Student: What is the target, and where does the binder sit?

Tutor: It is a YolD-like family protein from Bacillus, possibly just one domain. The binder, a nanobody, is modelled against a helix, a strand and the loop after that strand. All structures and binding outcomes here come from computation rather than experiment.

Student: Here is the target sequence: MLRDRGTIKWTAMMLPEHVARLKHDLAETKKTDKPIIDQQQTEEFESTIAYAMSVNKSLTFSVYNSGNINQLKGFTQYINYEKKMLHIKDLSHETHFIILDDIVGVSYD

And the starting nanobody: EVQLVESGGGLVQPGGSLRLSCAASGFTFSRAIMGWFRQAPGQEREFVAWISTRGRYTYYSDSAKGRFTISRDNAKNTVYLQMNSLKPEDTGVYFCAKSNVMYAGGGVEASWGQGTQVTVSS

A model of the two together, with the target as the first chain:
Amino acid sequence: MLRDRGTIKWTAMMLPEHVARLKHDLAETKKTDKPIIDQQQTEEFESTIAYAMSVNKSLTFSVYNSGNINQLKGFTQYINYEKKMLHIKDLSHETHFIILDDIVGVSYD
Amino acid sequence: EVQLVESGGGLVQPGGSLRLSCAASGFTFSRAIMGWFRQAPGQEREFVAWISTRGRYTYYSDSAKGRFTISRDNAKNTVYLQMNSLKPEDTGVYFCAKSNVMYAGGGVEASWGQGTQVTVSS
Repeated sequence: MLRDRGTIKWTAMMLPEHVARLKHDLAETKKTDKPIIDQQQTEEFESTIAYAMSVNKSLTFSVYNSGNINQLKGFTQYINYEKKMLHIKDLSHETHFIILDDIVGVSYD
Repeated sequence: EVQLVESGGGLVQPGGSLRLSCAASGFTFSRAIMGWFRQAPGQEREFVAWISTRGRYTYYSDSAKGRFTISRDNAKNTVYLQMNSLKPEDTGVYFCAKSNVMYAGGGVEASWGQGTQVTVSS
């Protein structure tokens, strides 16, 4: 399609304010509904996280936030099963407080 | 109120087997990760095994792997530890645990049972 090749070239030639608008529009088109995670998948995520904690292994988390799924790579430091709260320390040593229900994917690196 | 009652401990010869049981009440058992820990005299309580909420995933310490099997029956609110090929090093008090909080490095905050004594000696 002519538009795909032209779109790449067009983006590279755009003014800064047009690039900012295009980035925003592209981000809006990538928004998704929150994936539905069933009880079997929740069990799998919790078990994977707990095991990685016991052996101090990093994981990549897919975290849903306001229509986007973002990746967070880090070491889980704390999980409270009653509050469904995790503390994840990323590779820059920043700690993220994540609600378990917002995790939609977990994988090893 | 969380209540965990262990049973099935006893005196056994090296190479023998025991099956531990833990009857649970006071919480939604099918939503809880359950585990077994043990404590030898003069030692800190150490991880043995834990099991996911529906039992699909199990994890073992290096010392338990291959010899012990954790299982659960959510209809009976009971978790089990089958211990085979027992060694003197397995001697200690075995505690059933409901994990409430888990820390990196294997520390936990748990609701504990009273424990059941396992003694492996000739």

Numbering runs sequentially along each chain, with no antibody scheme. Does Y57->R in CDR2 make a stronger binder, a weaker one, or no change?

Tutor: A weaker binder, by prediction. Y57 lies against E43, E44 and S47 of the target helix, while the mutant cannot be placed reliably. Arginine might seem suited to the glutamates, but it probably lacks the flat packing surface the ring supplies. The parent sequence, meaning the best design so far, stays.

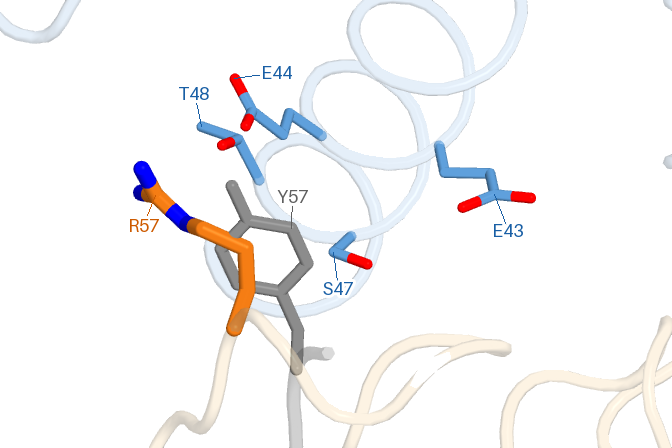
Y57->R beside target E43, E44, S47 and T48, with the old side chain gray, the new one orange and target residues blue. Only one of the repeated predictions is pictured each time, with dashes for its possible hydrogen bonds; some don't hold up in repeat predictions, and the text doesn't count them.

Student: How would R54->N together with Y57->R change engagement with the target?

Tutor: They are predicted to weaken it. In the parent sequence, R54 of CDR2 rests on target E43 and hydrogen-bonds to it through the backbone. The mutant has no dependable pose, and since Y57->R is unfavorable alone, the part R54->N plays is unclear. Neither is kept.

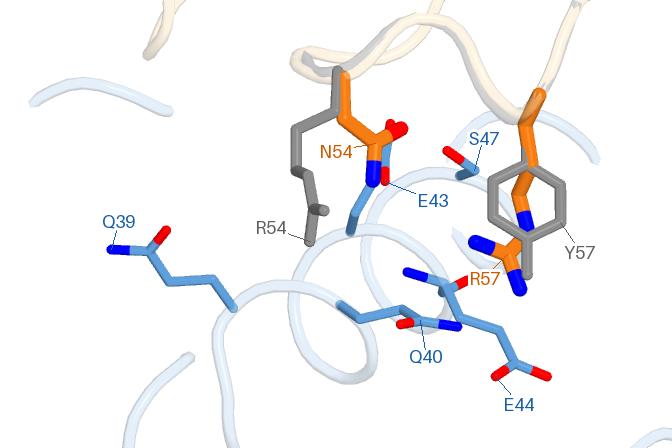
R54->N and Y57->R laid onto the parent's pose, near target Q39, Q40, E43, E44 and S47.

Student: With S52->K, is binding tightened or loosened?

Tutor: Greatly loosened, the prediction says, so S52 stays. This small CDR2 residue sits against target E43 and hydrogen-bonds to it. Lysine offers a complementary charge, but yields no trustworthy pose, perhaps because there is no room for its length.

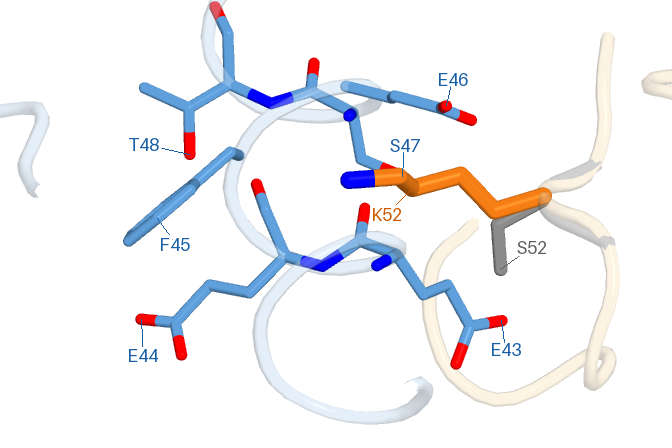
S52->K laid onto the parent's pose, beside target E43 through T48.

Student: Where does I33->L in CDR1 belong: stronger, weaker or unchanged?

Tutor: Predicted binding is about unchanged. Both side chains touch target Y81, but the pose moves. Binder R45 and R54 reach target I8 and Q39 respectively, and Y57 gains a hydrogen bond to target E44, while binder W50 leaves target S47 and Y59 leaves target Y51. The gains and losses may cancel, and I33 is retained.

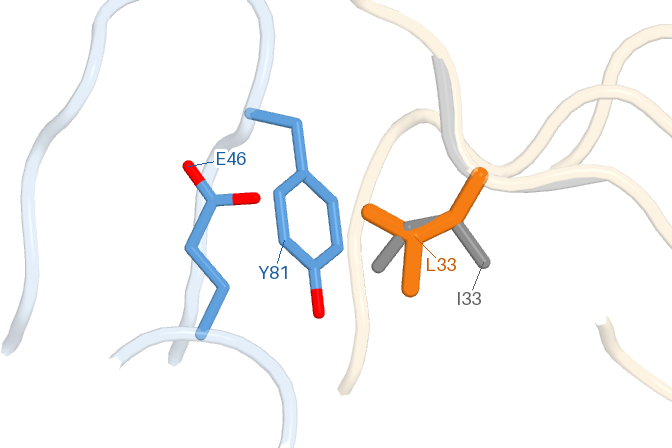
I33->L near target E46 and Y81, with the old binder laid onto the new pose.

Student: What would S52->N do to engagement?

Tutor: It is expected to weaken it, so it is dropped. Asparagine can form hydrogen bonds, but no reliable pose shows it replacing serine's bond to target E43. As with lysine, extra bulk is a plausible cause.

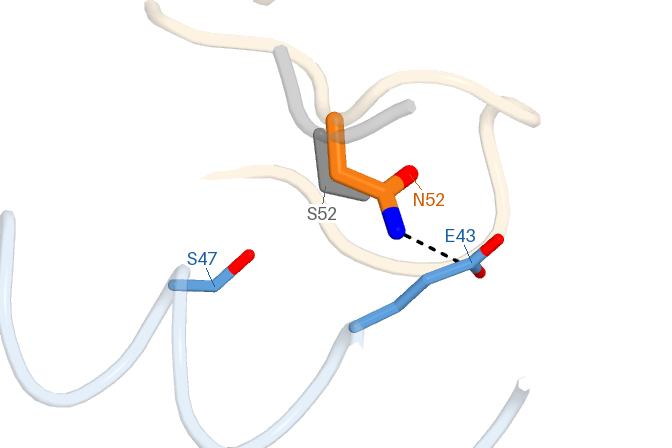
S52->N beside target E43 and S47.

Student: Does T53->R tighten or loosen binding?

Tutor: It tightens predicted binding considerably. T53 in CDR2 only grazes target E43 and E46, whereas arginine reaches E46 to form a salt bridge. Binder R56 also gains a hydrogen bond to target Q40. A polar side chain with more reach seems to suit this acidic patch. The mutant becomes the parent sequence.

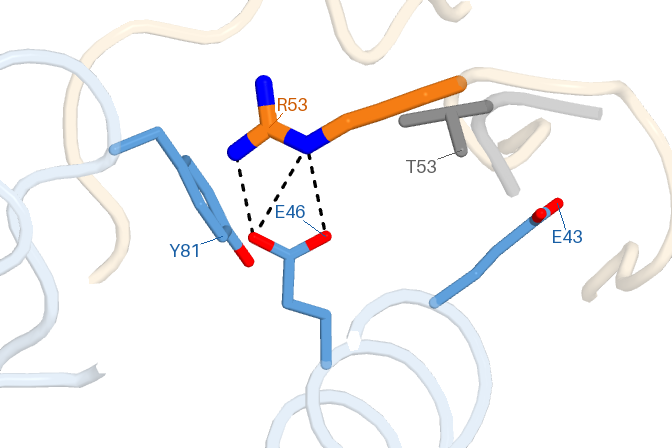
T53->R with target E43, E46 and Y81.

Student: Is N100->G a stronger binder, a weaker one, or neither?

Tutor: A much stronger one, as computed. This CDR3 position keeps its backbone-to-backbone hydrogen bond with target Y81, and the changes come elsewhere. Binder I33 now meets target E46 and S47, and framework F47 meets target Y51. The binder gives up R56's hydrogen bond to Q40, Y57's packing against S47 and K98's salt bridge to E82. Glycine's small size or backbone freedom may let the nanobody settle better against the helix. G100 is carried forward alongside R53.

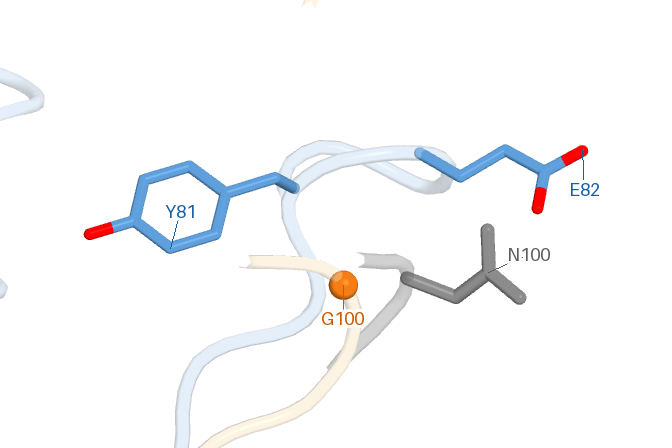
N100->G beside target Y81 and E82.

Student: How does V101->I affect engagement?

Tutor: It leaves modelled engagement about the same. Either CDR3 residue lies against Y78 and N80 on the target strand, so the extra carbon appears tolerated without adding anything. The parent sequence keeps valine.

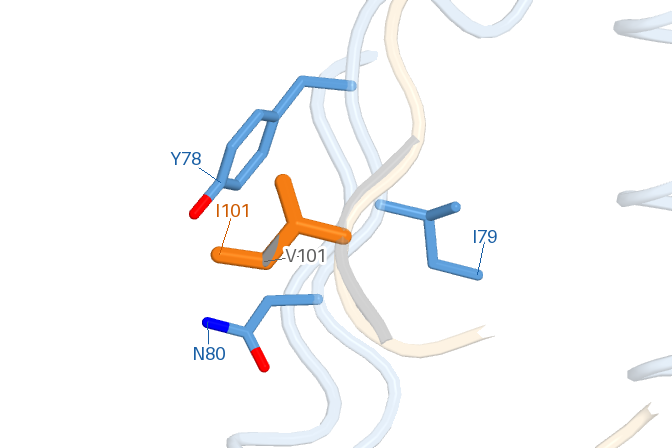
V101->I with target Y78, I79 and N80.

Student: Is binding tighter or looser with Y57->H?

Tutor: Much looser, by prediction. In the current parent sequence, Y57 hydrogen-bonds to target Q40 and covers Q40, E43 and E44. Histidine retains only the E44 contact. Binder R56 also loses its salt bridge to target E43, and Y59 its hydrogen bond to the backbone of target T48. The smaller ring probably cannot span this stretch of helix, so tyrosine stays.

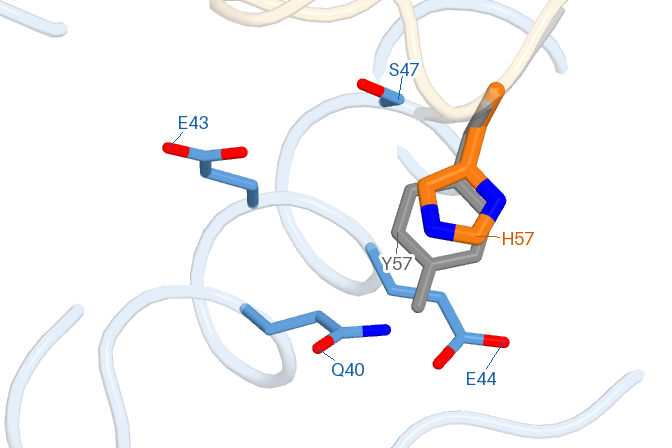
Y57->H beside target Q40, E43, E44 and S47.

Student: How would you class V101->L: stronger, weaker or no change?

Tutor: Far weaker in the prediction, and it is not kept. Leucine still touches target Y78 and N80, though the pose shifts, so those contacts don't explain the drop. Valine and isoleucine both branch at the beta carbon, which favors an extended backbone, and that shape may matter beside the target strand.

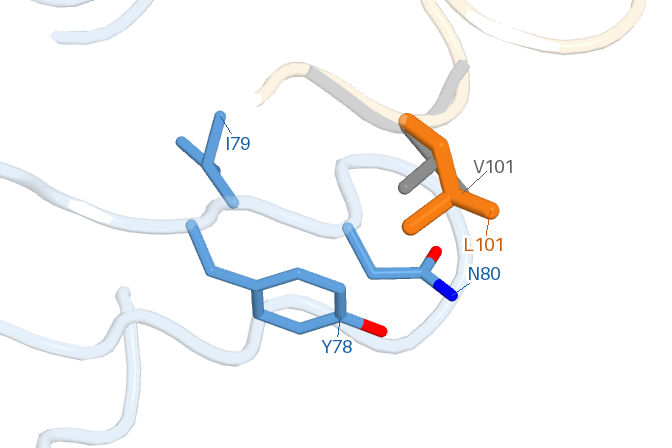
V101->L with target Y78, I79 and N80.

Student: How would R53->Y with S99->W change engagement?

Tutor: They weaken computed engagement sharply. Y53 contacts target E43, including through a backbone hydrogen bond, but the salt bridge to E46 is gone, as is binder R56's to E43. In CDR3, S99 rests on target Y81, whereas tryptophan finds no lasting contact. Either mutation could be responsible, and both are set aside.

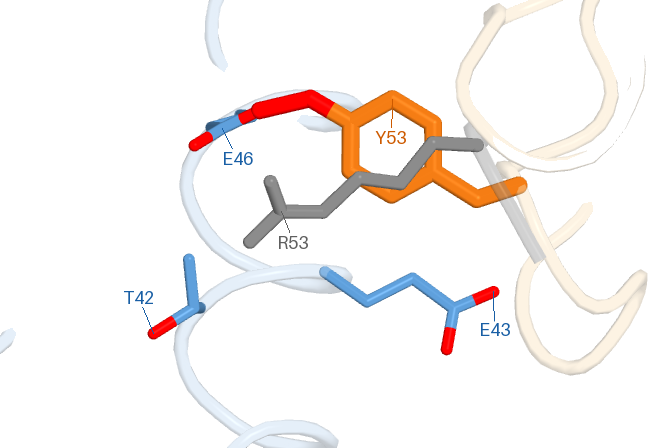
R53->Y beside target T42, E43 and E46.

Student: With R53->N and R54->H, is binding tightened or loosened?

Tutor: Tightened, going by the prediction. N53 stays against target E43 but has no salt bridge to E46. H54 keeps the packing and backbone hydrogen bond with E43, while giving up arginine's contacts with target Q39. These losses don't explain the gain, and neither mutation can be credited alone, but the E46 salt bridge is evidently dispensable in this pairing. Both enter the parent sequence.

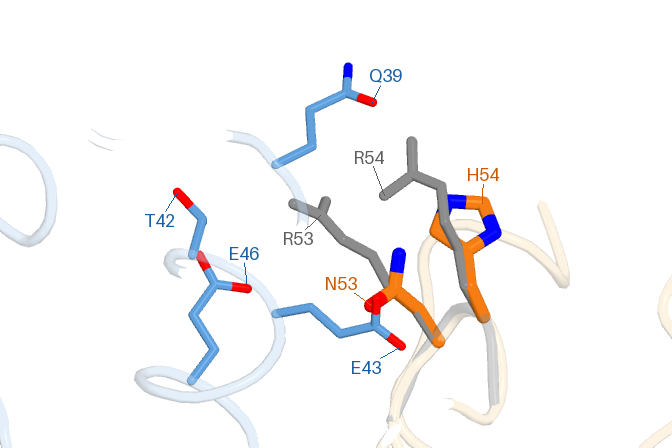
R53->N and R54->H with target Q39, T42, E43 and E46.

Student: Does V101->G count as stronger, weaker or unchanged?

Tutor: Much weaker, as modelled. Glycine removes the side chain that lies on target Y78 and N80, and the mutant has no convincing placement. Lost packing and a floppier backbone could both contribute. V101 remains.

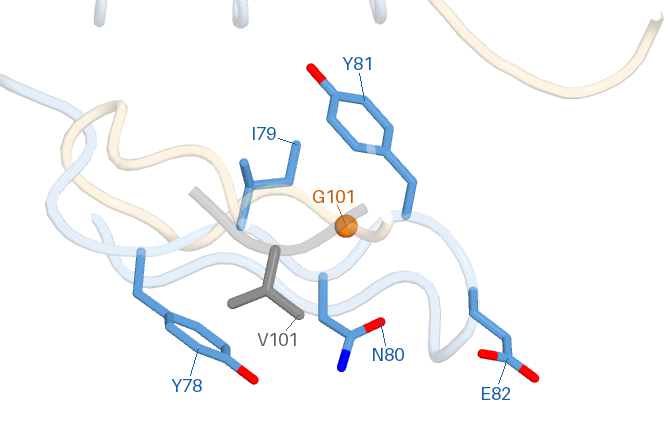
V101->G laid onto the parent's pose, beside target Y78 through E82.

Student: And what does V101->A do to engagement?

Tutor: It is predicted to weaken it greatly. Alanine touches target Y78 but no longer N80. Binder W50 picks up target Y51, yet I33 loses target Y81, and Y59 loses hydrogen bonds to target S47 and the T48 backbone. A methyl group seems too little to hold the arrangement, so valine stays.

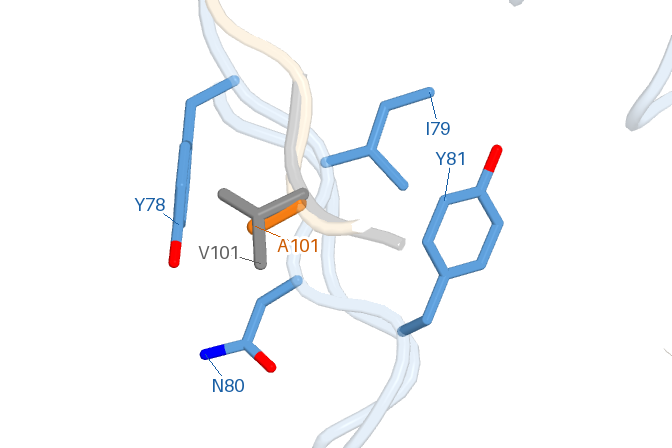
V101->A with target Y78, I79, N80 and Y81.

Student: Would G100->L tighten or loosen binding?

Tutor: It loosens expected binding a great deal. The backbone bond to target Y81 survives, and binder H54, Y57 and M102 gain contacts with target Q39, S47 and Y81 respectively. However, I33 comes off target E46 and S47, and F47 off target Y51. These are the contacts that arrive with glycine, suggesting that a side chain here, whether asparagine or leucine, hinders seating on the helix. G100 is kept.

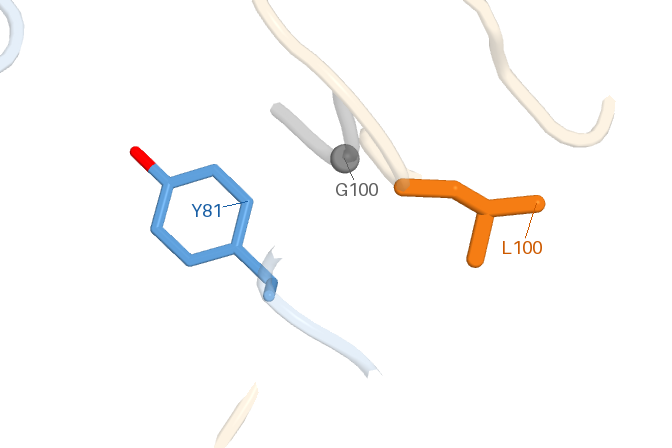
G100->L beside target Y81.

Student: Which bin takes Y57->F with Y59->A: stronger, weaker or no change?

Tutor: Weaker, by a wide predicted margin. In the parent sequence, Y57 hydrogen-bonds to target Q40, while Y59 hydrogen-bonds to target S47 and T48 and leans on Y51. The mutations remove both hydroxyls and one ring, and no reliable pose emerges. Their separate costs cannot be told apart, and neither is adopted.

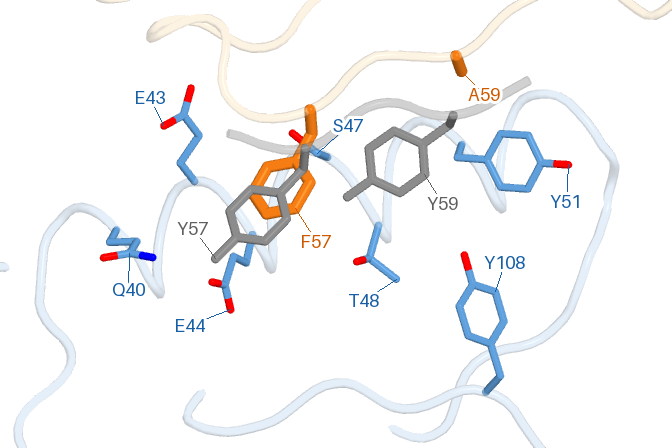
Y57->F and Y59->A with target Q40, E43, E44, S47, T48, Y51 and Y108.

Student: Which design is best overall?

Tutor: The one carrying T53->N, R54->H and N100->G relative to the start. It is predicted to bind far better than the start, with a confidently modelled interface.

Its sequence is: EVQLVESGGGLVQPGGSLRLSCAASGFTFSRAIMGWFRQAPGQEREFVAWISNHGRYTYYSDSAKGRFTISRDNAKNTVYLQMNSLKPEDTGVYFCAKSGVMYAGGGVEASWGQGTQVTVSS

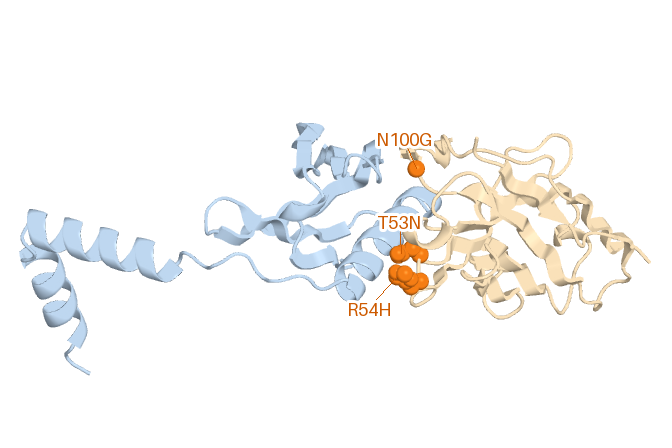
The whole final complex, with the target pale blue, the binder pale orange and side chains that differ from the start as orange spheres.

Student: So what does this target want from a binder?

Tutor: Along the helix, the predictions favor a CDR2 that wraps target E43, using a small S52, backbone hydrogen bonds from positions 54 to 56, and a salt bridge from R56. N53 with H54 is the best pairing tried. They also favor tyrosines at binder positions 57 and 59, offering both rings and hydroxyls, with I33, F47 and W50 adding packing.

Along the target strand and loop, they favor backbone pairing of binder G100, M102 and A104 with target Y81, I79 and Q77 respectively. Position 100 does best as glycine, and 101 as a beta-branched hydrophobic residue, valine or isoleucine.

They disfavor larger side chains at 52 or 100, arginine or histidine at 57, and leucine, alanine or glycine at 101. Although the helix is acidic, added positive charge is no dependable gain, and fit appears to matter more.